User: The target is acylphosphatase.

Target sequence: MVRVRAHVFFHGRVQGVFFRDFVRRRARLLGVTGWIRNLPDGRVEAVMEGERERIQELISMAVHEHPYARVTKVDVEWSEATGEFDGFSIVG

Starting minibinder: MSDEDDEKVIKRIMEYVEENGLDPDDYDSDMEEVEDPDLDYPTIRAFLNPPDPDLGLYKYIFYFDKKTVELKEIKIKA

Predicted starting complex, target first:
């Protein structure tokens, strides 16, 4: 299976609502590796590596299934996976 | 913990936040599963942490029974 990389920014009410925990748990279930962090400007930044379809599913779950987050925009840049991650972590 | 279970935990905490007039923007949020040897099954601990202790905000720790998804205790620290 071909693994890809997504560099993702979530906009909206995404901090203070356990958004990073929500994403991390589902990333691990989907076999998506990488990291996620809060940015000082209120956005959430993530790097995700895995099968494209699983990454798309993870992003969709974050946007549509979180009970309290309100994601207003998602920026995604796709690239080749590096294979550098062995799990999914919250880094800030 | 299942996807439905973490949604229930989040919902219960955010209800507390609304009931107590807390502003989510004032806190970092964090959640962990803990296996306590004194319990039959894992506990979920959730945190609302002020980012700077000098802000005069309390830290909140929520304890849930992972099996039943029941809030068991809230600890509040100055």
């Amino acid at each position: 299976m071909v693994r890809v990389r997504a560099h993702v920014f979530f906009h909206g009410r995404v901090q203070g609502v356990f958004f990073r925990d929500f994403v991390r748990r589902r990333a691990r279930l989907l076999g998506v590796t990488g990291w996620i962090r809060n940015l000082p400007d209120g956005r959430v930044e993530a790097v995700m590596e895995g099968e494209r379809e699983r990454i798309q599913e993870l992003i969709s779950m974050a946007v549509h299934e979180h009970p309290y987050a309100r994601v207003t925009k998602v920026d995604v840049e796709w690239s080749e996976a590096t294979g550098e991650f062995d799990g999914f972590s919250i880094v800030g | 913990m299942s996807d439905e279970d973490d949604e229930k935990v989040i919902k219960r905490i955010m209800e507390y936040v609304e009931e107590n007039g807390l502003d989510p923007d004032d806190y970092d949020s964090d959640m962990e599963e803990v296996e306590d040897p004194d319990l039959d099954y894992p506990t979920i601990r959730a945190f609302l942490n002020p980012p700077d202790p000098d802000l005069g905000l309390y830290k909140y720790i929520f304890y849930f029974d992972k099996k039943t998804v029941e809030l068991k205790e809230i600890k509040i620290k100055a």

Model: All structures and binding effects discussed here are predicted by computation, not measured in a laboratory.

User: Would I10Y+M31N in the binder help or hurt the interaction with the target?

Model: Hurt, according to the prediction. In the parent, I10 on helix 1 rests against target F18, H66 and P67. M31 on strand 1 touches target F18 and D21 and makes backbone hydrogen bonds to D21 and R24. The mutant cannot be placed reliably on the target. Changing two hydrophobic neighbours of F18 may be the cause, but their effects cannot be separated.

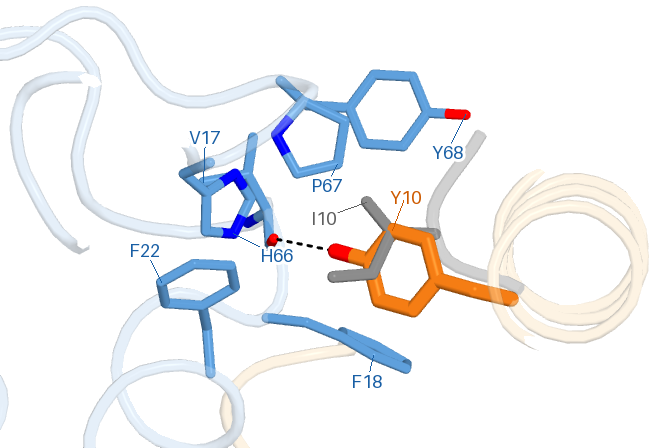
I10Y, with the old side chain gray, the new one orange, and target V17, F18, F22, H66, P67 and Y68 blue. The close-ups each come from a single predicted structure, whose polar contacts are dashed; a bond that most other predictions lack is treated as absent in the text.

User: Would Y27E hurt the binder's grip?

Model: Yes, it is predicted to weaken binding. Y27 on strand 1 only grazes target G16, yet with glutamate there the binding mode becomes uncertain. So slight a contact does not explain the loss. Perhaps the ring supports the binder's own fold.

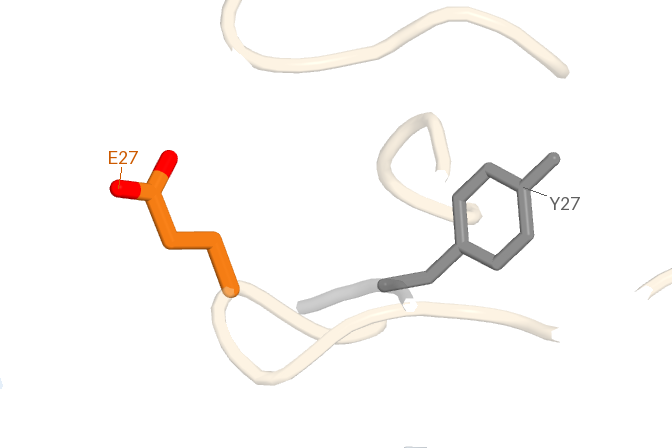
Y27E overlaid on the parent's pose, with no target residue near enough to draw.

User: Would I10V+A46L bind more weakly than the parent, or more strongly?

Model: More weakly, by prediction. Binder I10 and A46, the latter on strand 2, both contact target F18, and the mutant has no dependable placement. Valine may leave a gap while leucine crowds the ring, though either mutation alone could be responsible.

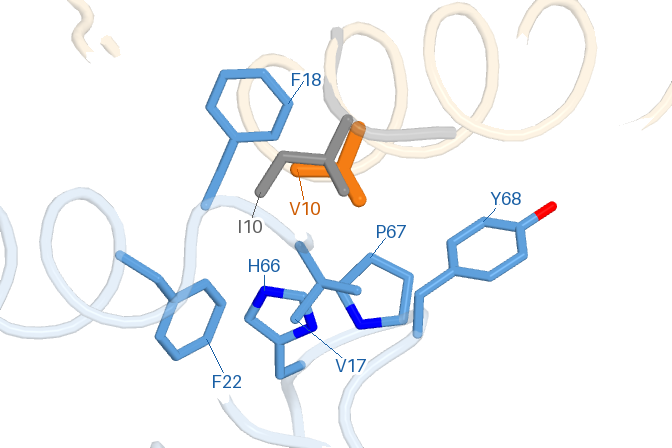
I10V overlaid on the parent's pose, near target V17, F18, F22, H66, P67 and Y68.

User: In what direction, if any, would E15V move binding?

Model: Predicted binding stays about level, so the parent is kept. E15 on helix 1 brushes target Y68, whereas valine makes no lasting contact. Binder I10 gains contact with Y68, while D3 loses a backbone hydrogen bond and E7 a salt bridge, both to target R26. Position 15 seems peripheral.

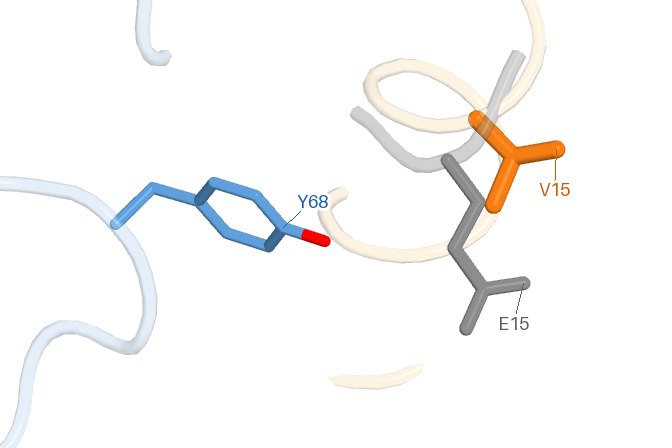
E15V beside target Y68.

User: How would you rate I13L as a modification?

Model: Harmful to predicted binding. I13 on helix 1 leans against target F18, and the leucine mutant has no convincing bound arrangement. The two side chains have the same size and similar hydrophobicity, which suggests that shape matters here.

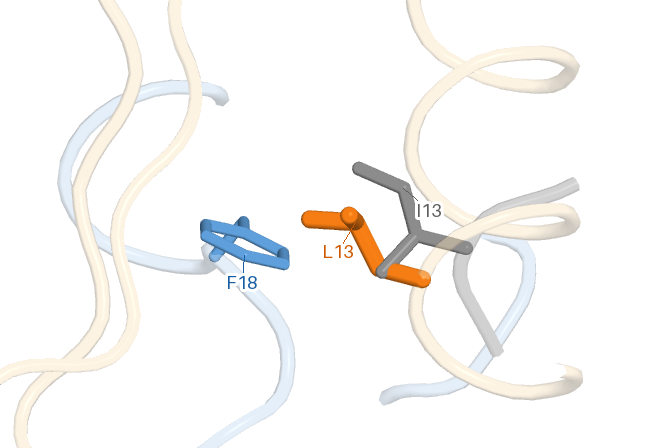
I13L beside target F18.

User: Would I13V help or hurt?

Model: It is predicted to help, and this mutant becomes the parent. V13 keeps the contact with target F18, and binder M1 gains a backbone hydrogen bond to target R25. Like isoleucine and unlike leucine, valine branches at the beta carbon, so it may preserve a suitable shape while taking less room.

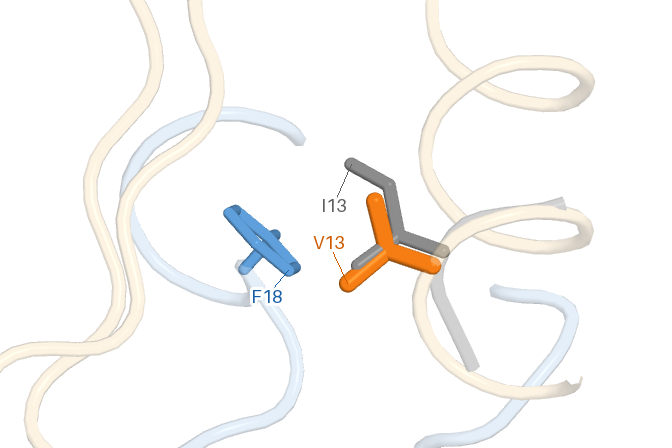
I13V beside target F18.

User: Would D30G+P51K loosen the binder's grip?

Model: No, predicted binding improves greatly, and both mutations are carried forward. D30 on strand 1 sits near the similarly negative target D21, whereas glycine just skims D21 and F18. In a binder loop, P51 has no consistent partner, but K51 hydrogen-bonds to target Q15. Binder M14 also gains contact with F18. Relief of repulsion and the new bond could both contribute, but neither is tested alone.

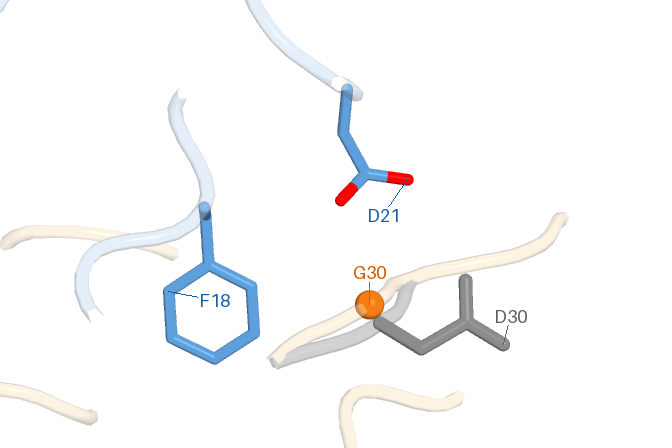
D30G near target F18 and D21.

User: Would G30H bind more weakly than this parent, or more strongly?

Model: More strongly, the prediction says, making it the new parent. Histidine touches target F18 and D21 as lightly as glycine does, so the contacts do not explain the gain. It may steady the strand better than flexible glycine without restoring the negative charge.

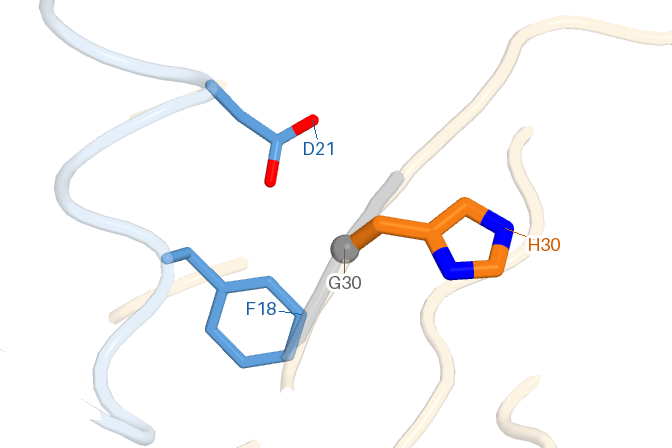
G30H near target F18 and D21.

User: Which way, if any, would E7F move binding?

Model: Downward, as computed. E7 on helix 1 forms a salt bridge with target R26 and touches P67, although it lies near the acidic E65. Phenylalanine keeps P67 and reaches target F22 but gives up the bridge. Binder D6 also loses its bridge to target R25, and binder E18 its hold on target Y68. The added hydrophobic contact apparently cannot repay these losses.

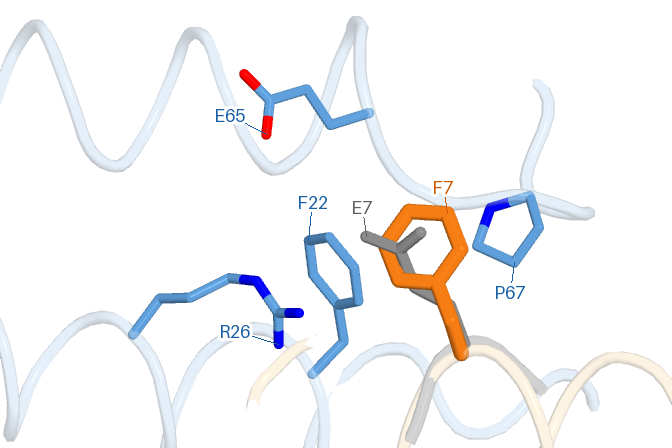
E7F among target F22, R26, E65 and P67.

User: How does E7H+M14F rate?

Model: Harmful, going by the prediction. H7 retains target P67 but lacks the R26 salt bridge. Further along helix 1, M14 lies against target V17, F18 and Y68, while phenylalanine reaches only Y68. Flexible methionine may follow this surface better than a rigid ring, though the lost charge at position 7 could also account for the result.

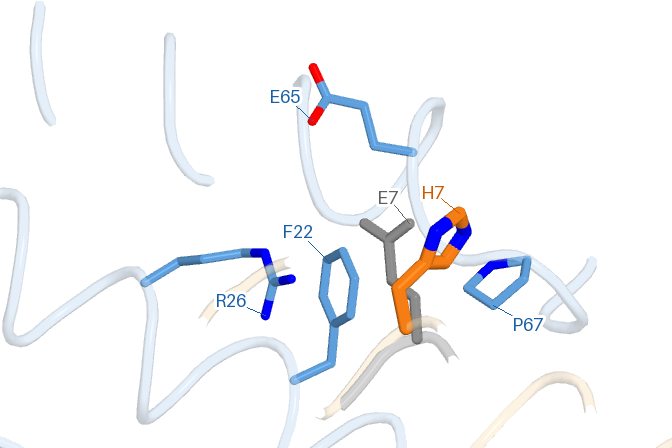
E7H among target F22, R26, E65 and P67.

User: Would S2D help or hurt the interaction?

Model: Neither, really: predicted binding is similar, and the parent stays. Either residue in this binder loop makes a backbone hydrogen bond to target R25, which plausibly depends little on the side chain. The added acid forms no salt bridge, and binder D3 loses its own to target R26.

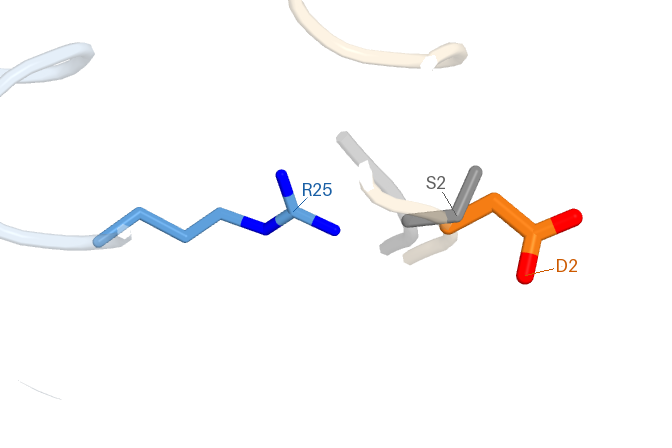
S2D beside target R25.

User: Would D6Y+M31E hurt the binder's grip?

Model: Yes, predicted binding is far weaker. D6 on helix 1 forms salt bridges with target R25 and R26. Tyrosine trades them for contact with target D21, F22 and R25 and hydrogen bonds to the backbone of F18 and F22. Binder E31 gains a bridge to target R24, but drops methionine's contact with F18 and brings negative charge near D21. Both exchanges could be costly.

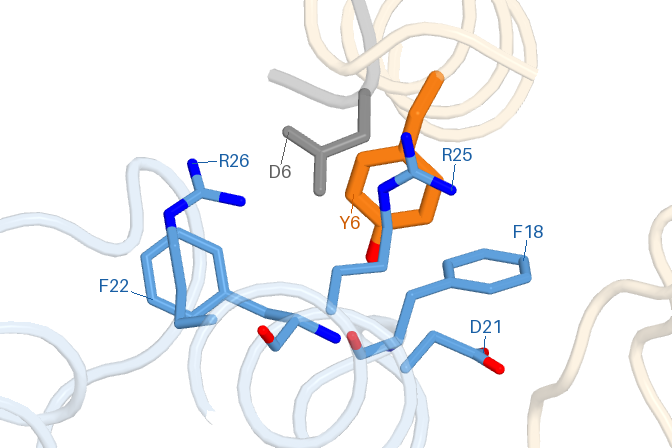
D6Y among target F18, D21, F22, R25 and R26.

User: Would P24K be weaker or stronger than the parent?

Model: Much weaker, as modelled. P24, in a binder loop, sits against target G16. Lysine leaves that contact and lies alongside target R13, another positive residue. Charge repulsion and the loss of proline's rigidity are both plausible causes.

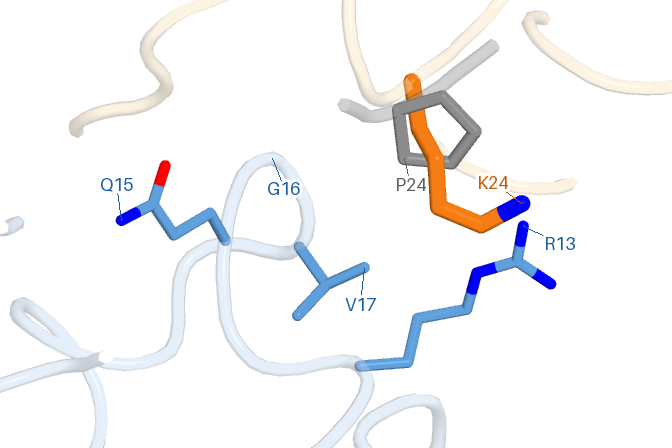
P24K near target R13, Q15, G16 and V17.

User: In what direction would Y27W shift binding, if at all?

Model: It is expected to stay put, and the parent is unchanged. Tryptophan, like tyrosine, makes only glancing contact with target G16. Taken with Y27E, this suggests that the position accepts an aromatic ring more readily than an acid.

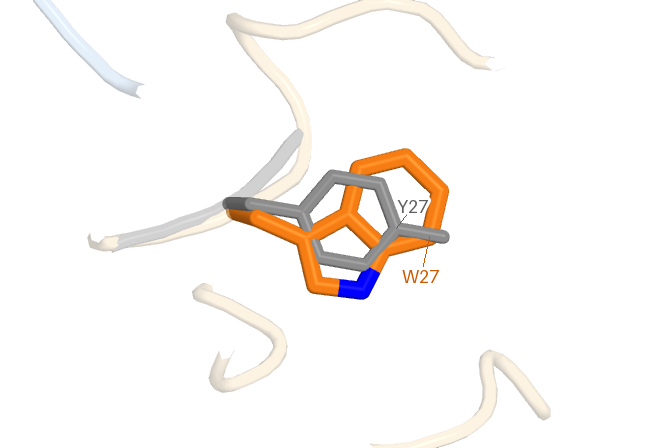
Y27W, with no target residue near enough to draw.

User: How would you rate A46F?

Model: Very harmful to predicted binding. The small binder A46 directly adjoins target F18, and with phenylalanine no trustworthy complex emerges. The larger ring probably takes space that F18 needs, which would also fit the result for I10V+A46L.

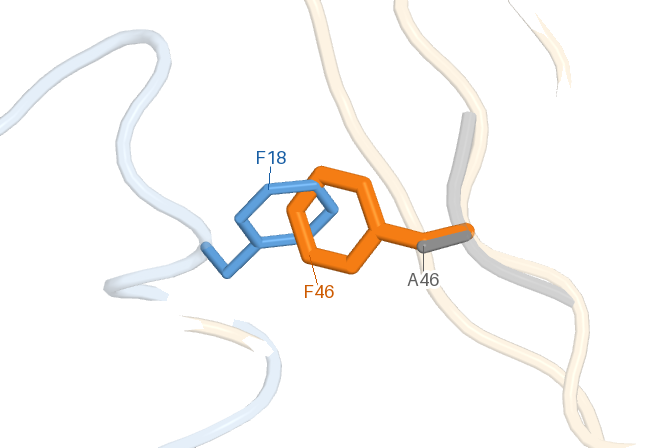
A46F overlaid on the parent's pose, beside target F18.

User: Would S29F help or hurt?

Model: It is predicted to hurt badly. S29 on strand 1 nestles against target G16 and F18, hydrogen-bonds to the F18 backbone and makes a backbone hydrogen bond to target R20. The mutant's position on the target is unresolved. Phenylalanine removes the hydroxyl and is probably too bulky for so close an approach.

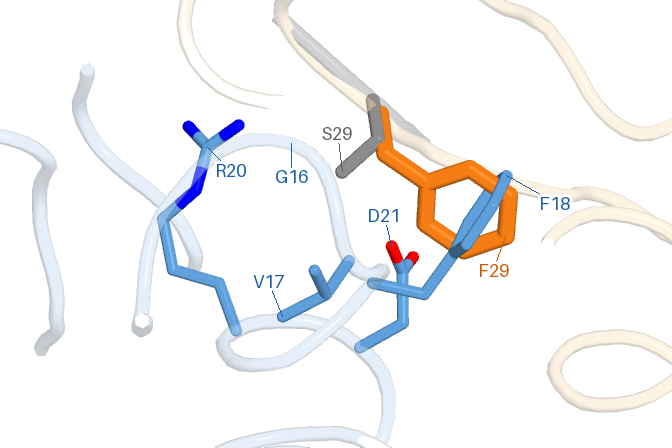
S29F overlaid on the parent's pose, near target G16, V17, F18, R20 and D21.

User: Would I10M+K11N weaken the binder's hold?

Model: Yes, by a large predicted margin. On helix 1, M10 keeps target F18, H66 and P67 and adds Y68. N11 exchanges lysine's contact with P67 for packing and a hydrogen bond with Y68. However, binder S2 and D3 lose backbone hydrogen bonds to target R25 and R26 respectively, and D3 loses its R25 salt bridge. The helix may engage Y68 at the expense of its N-terminal anchoring, but neither mutation is isolated.

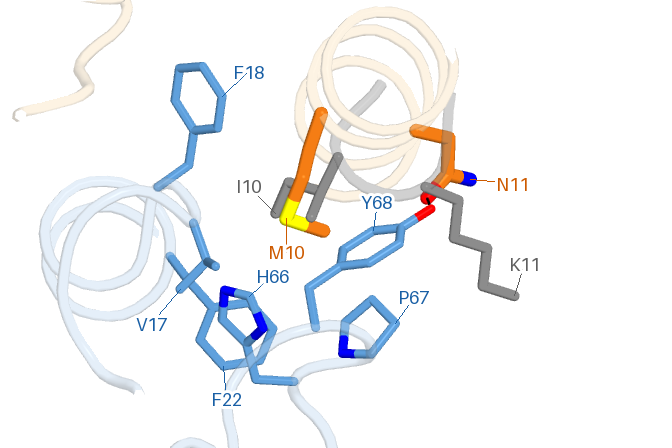
I10M+K11N among target V17, F18, F22, H66, P67 and Y68.

User: Would I10Y+H30R bind more weakly or more strongly?

Model: Far more weakly, by prediction. Y10 keeps isoleucine's partners, adds target F22 and Y68, and hydrogen-bonds to the F22 backbone. R30 swaps histidine's light contacts for target I90 and approaches the positive target R24. Binder E33 gains a salt bridge to target R25, but D3 and E7 lose theirs to R25 and R26 respectively. Bulk at position 10, repulsion at position 30, or both may outweigh the added contacts.

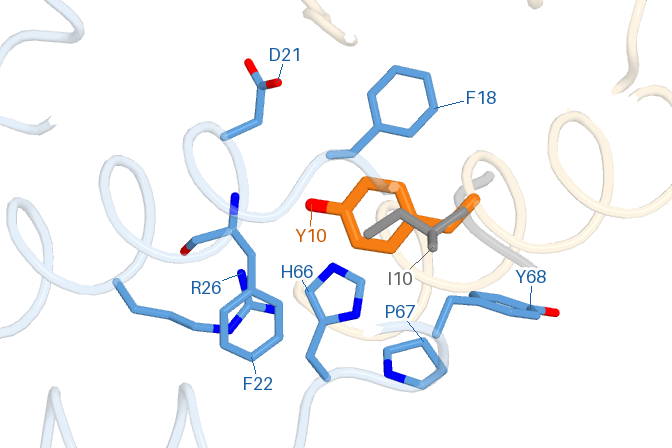
I10Y among target F18, D21, F22, R26, H66, P67 and Y68.

User: Which design ranks highest overall?

Model: The one carrying I13V+D30H+P51K relative to the start. Its predicted binding is far better, and its interface is modelled with confidence.

Final sequence: MSDEDDEKVIKRVMEYVEENGLDPDDYDSHMEEVEDPDLDYPTIRAFLNPKDPDLGLYKYIFYFDKKTVELKEIKIKA

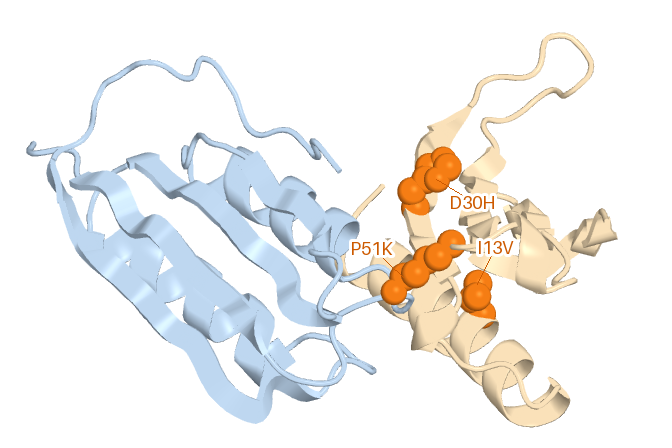
The final complex, with the target pale blue, the binder pale orange and the side chains that differ from the start as orange spheres.

User: What does this target want from a binder?

Model: The predictions favor a closely fitted hydrophobic pocket around target F18, formed by binder I10, V13, M14, M31, A46 and L48. Valine is preferred to isoleucine or leucine at 13, and small residues fit best at 46 and at the hydrogen-bonding S29. I10, M14 and M31 seem worth keeping, although the evidence comes only from double mutants, and L48 is untested.

Around that pocket, they favor acidic binder residues at 3, 6 and 7 facing target R25 and R26, proline at 24 against target G16, and an aromatic residue at 27. Histidine is the preferred residue at 30, near target D21. Lysine at 51 reaches target Q15, though its separate contribution is unknown.

They disfavor bulky side chains crowding F18, like charges near target R13, D21 or R24, and trading the helix's salt bridges for extra packing. Several mutants gain contacts yet lose predicted binding, so fit and charge appear to matter more than touching more of the target.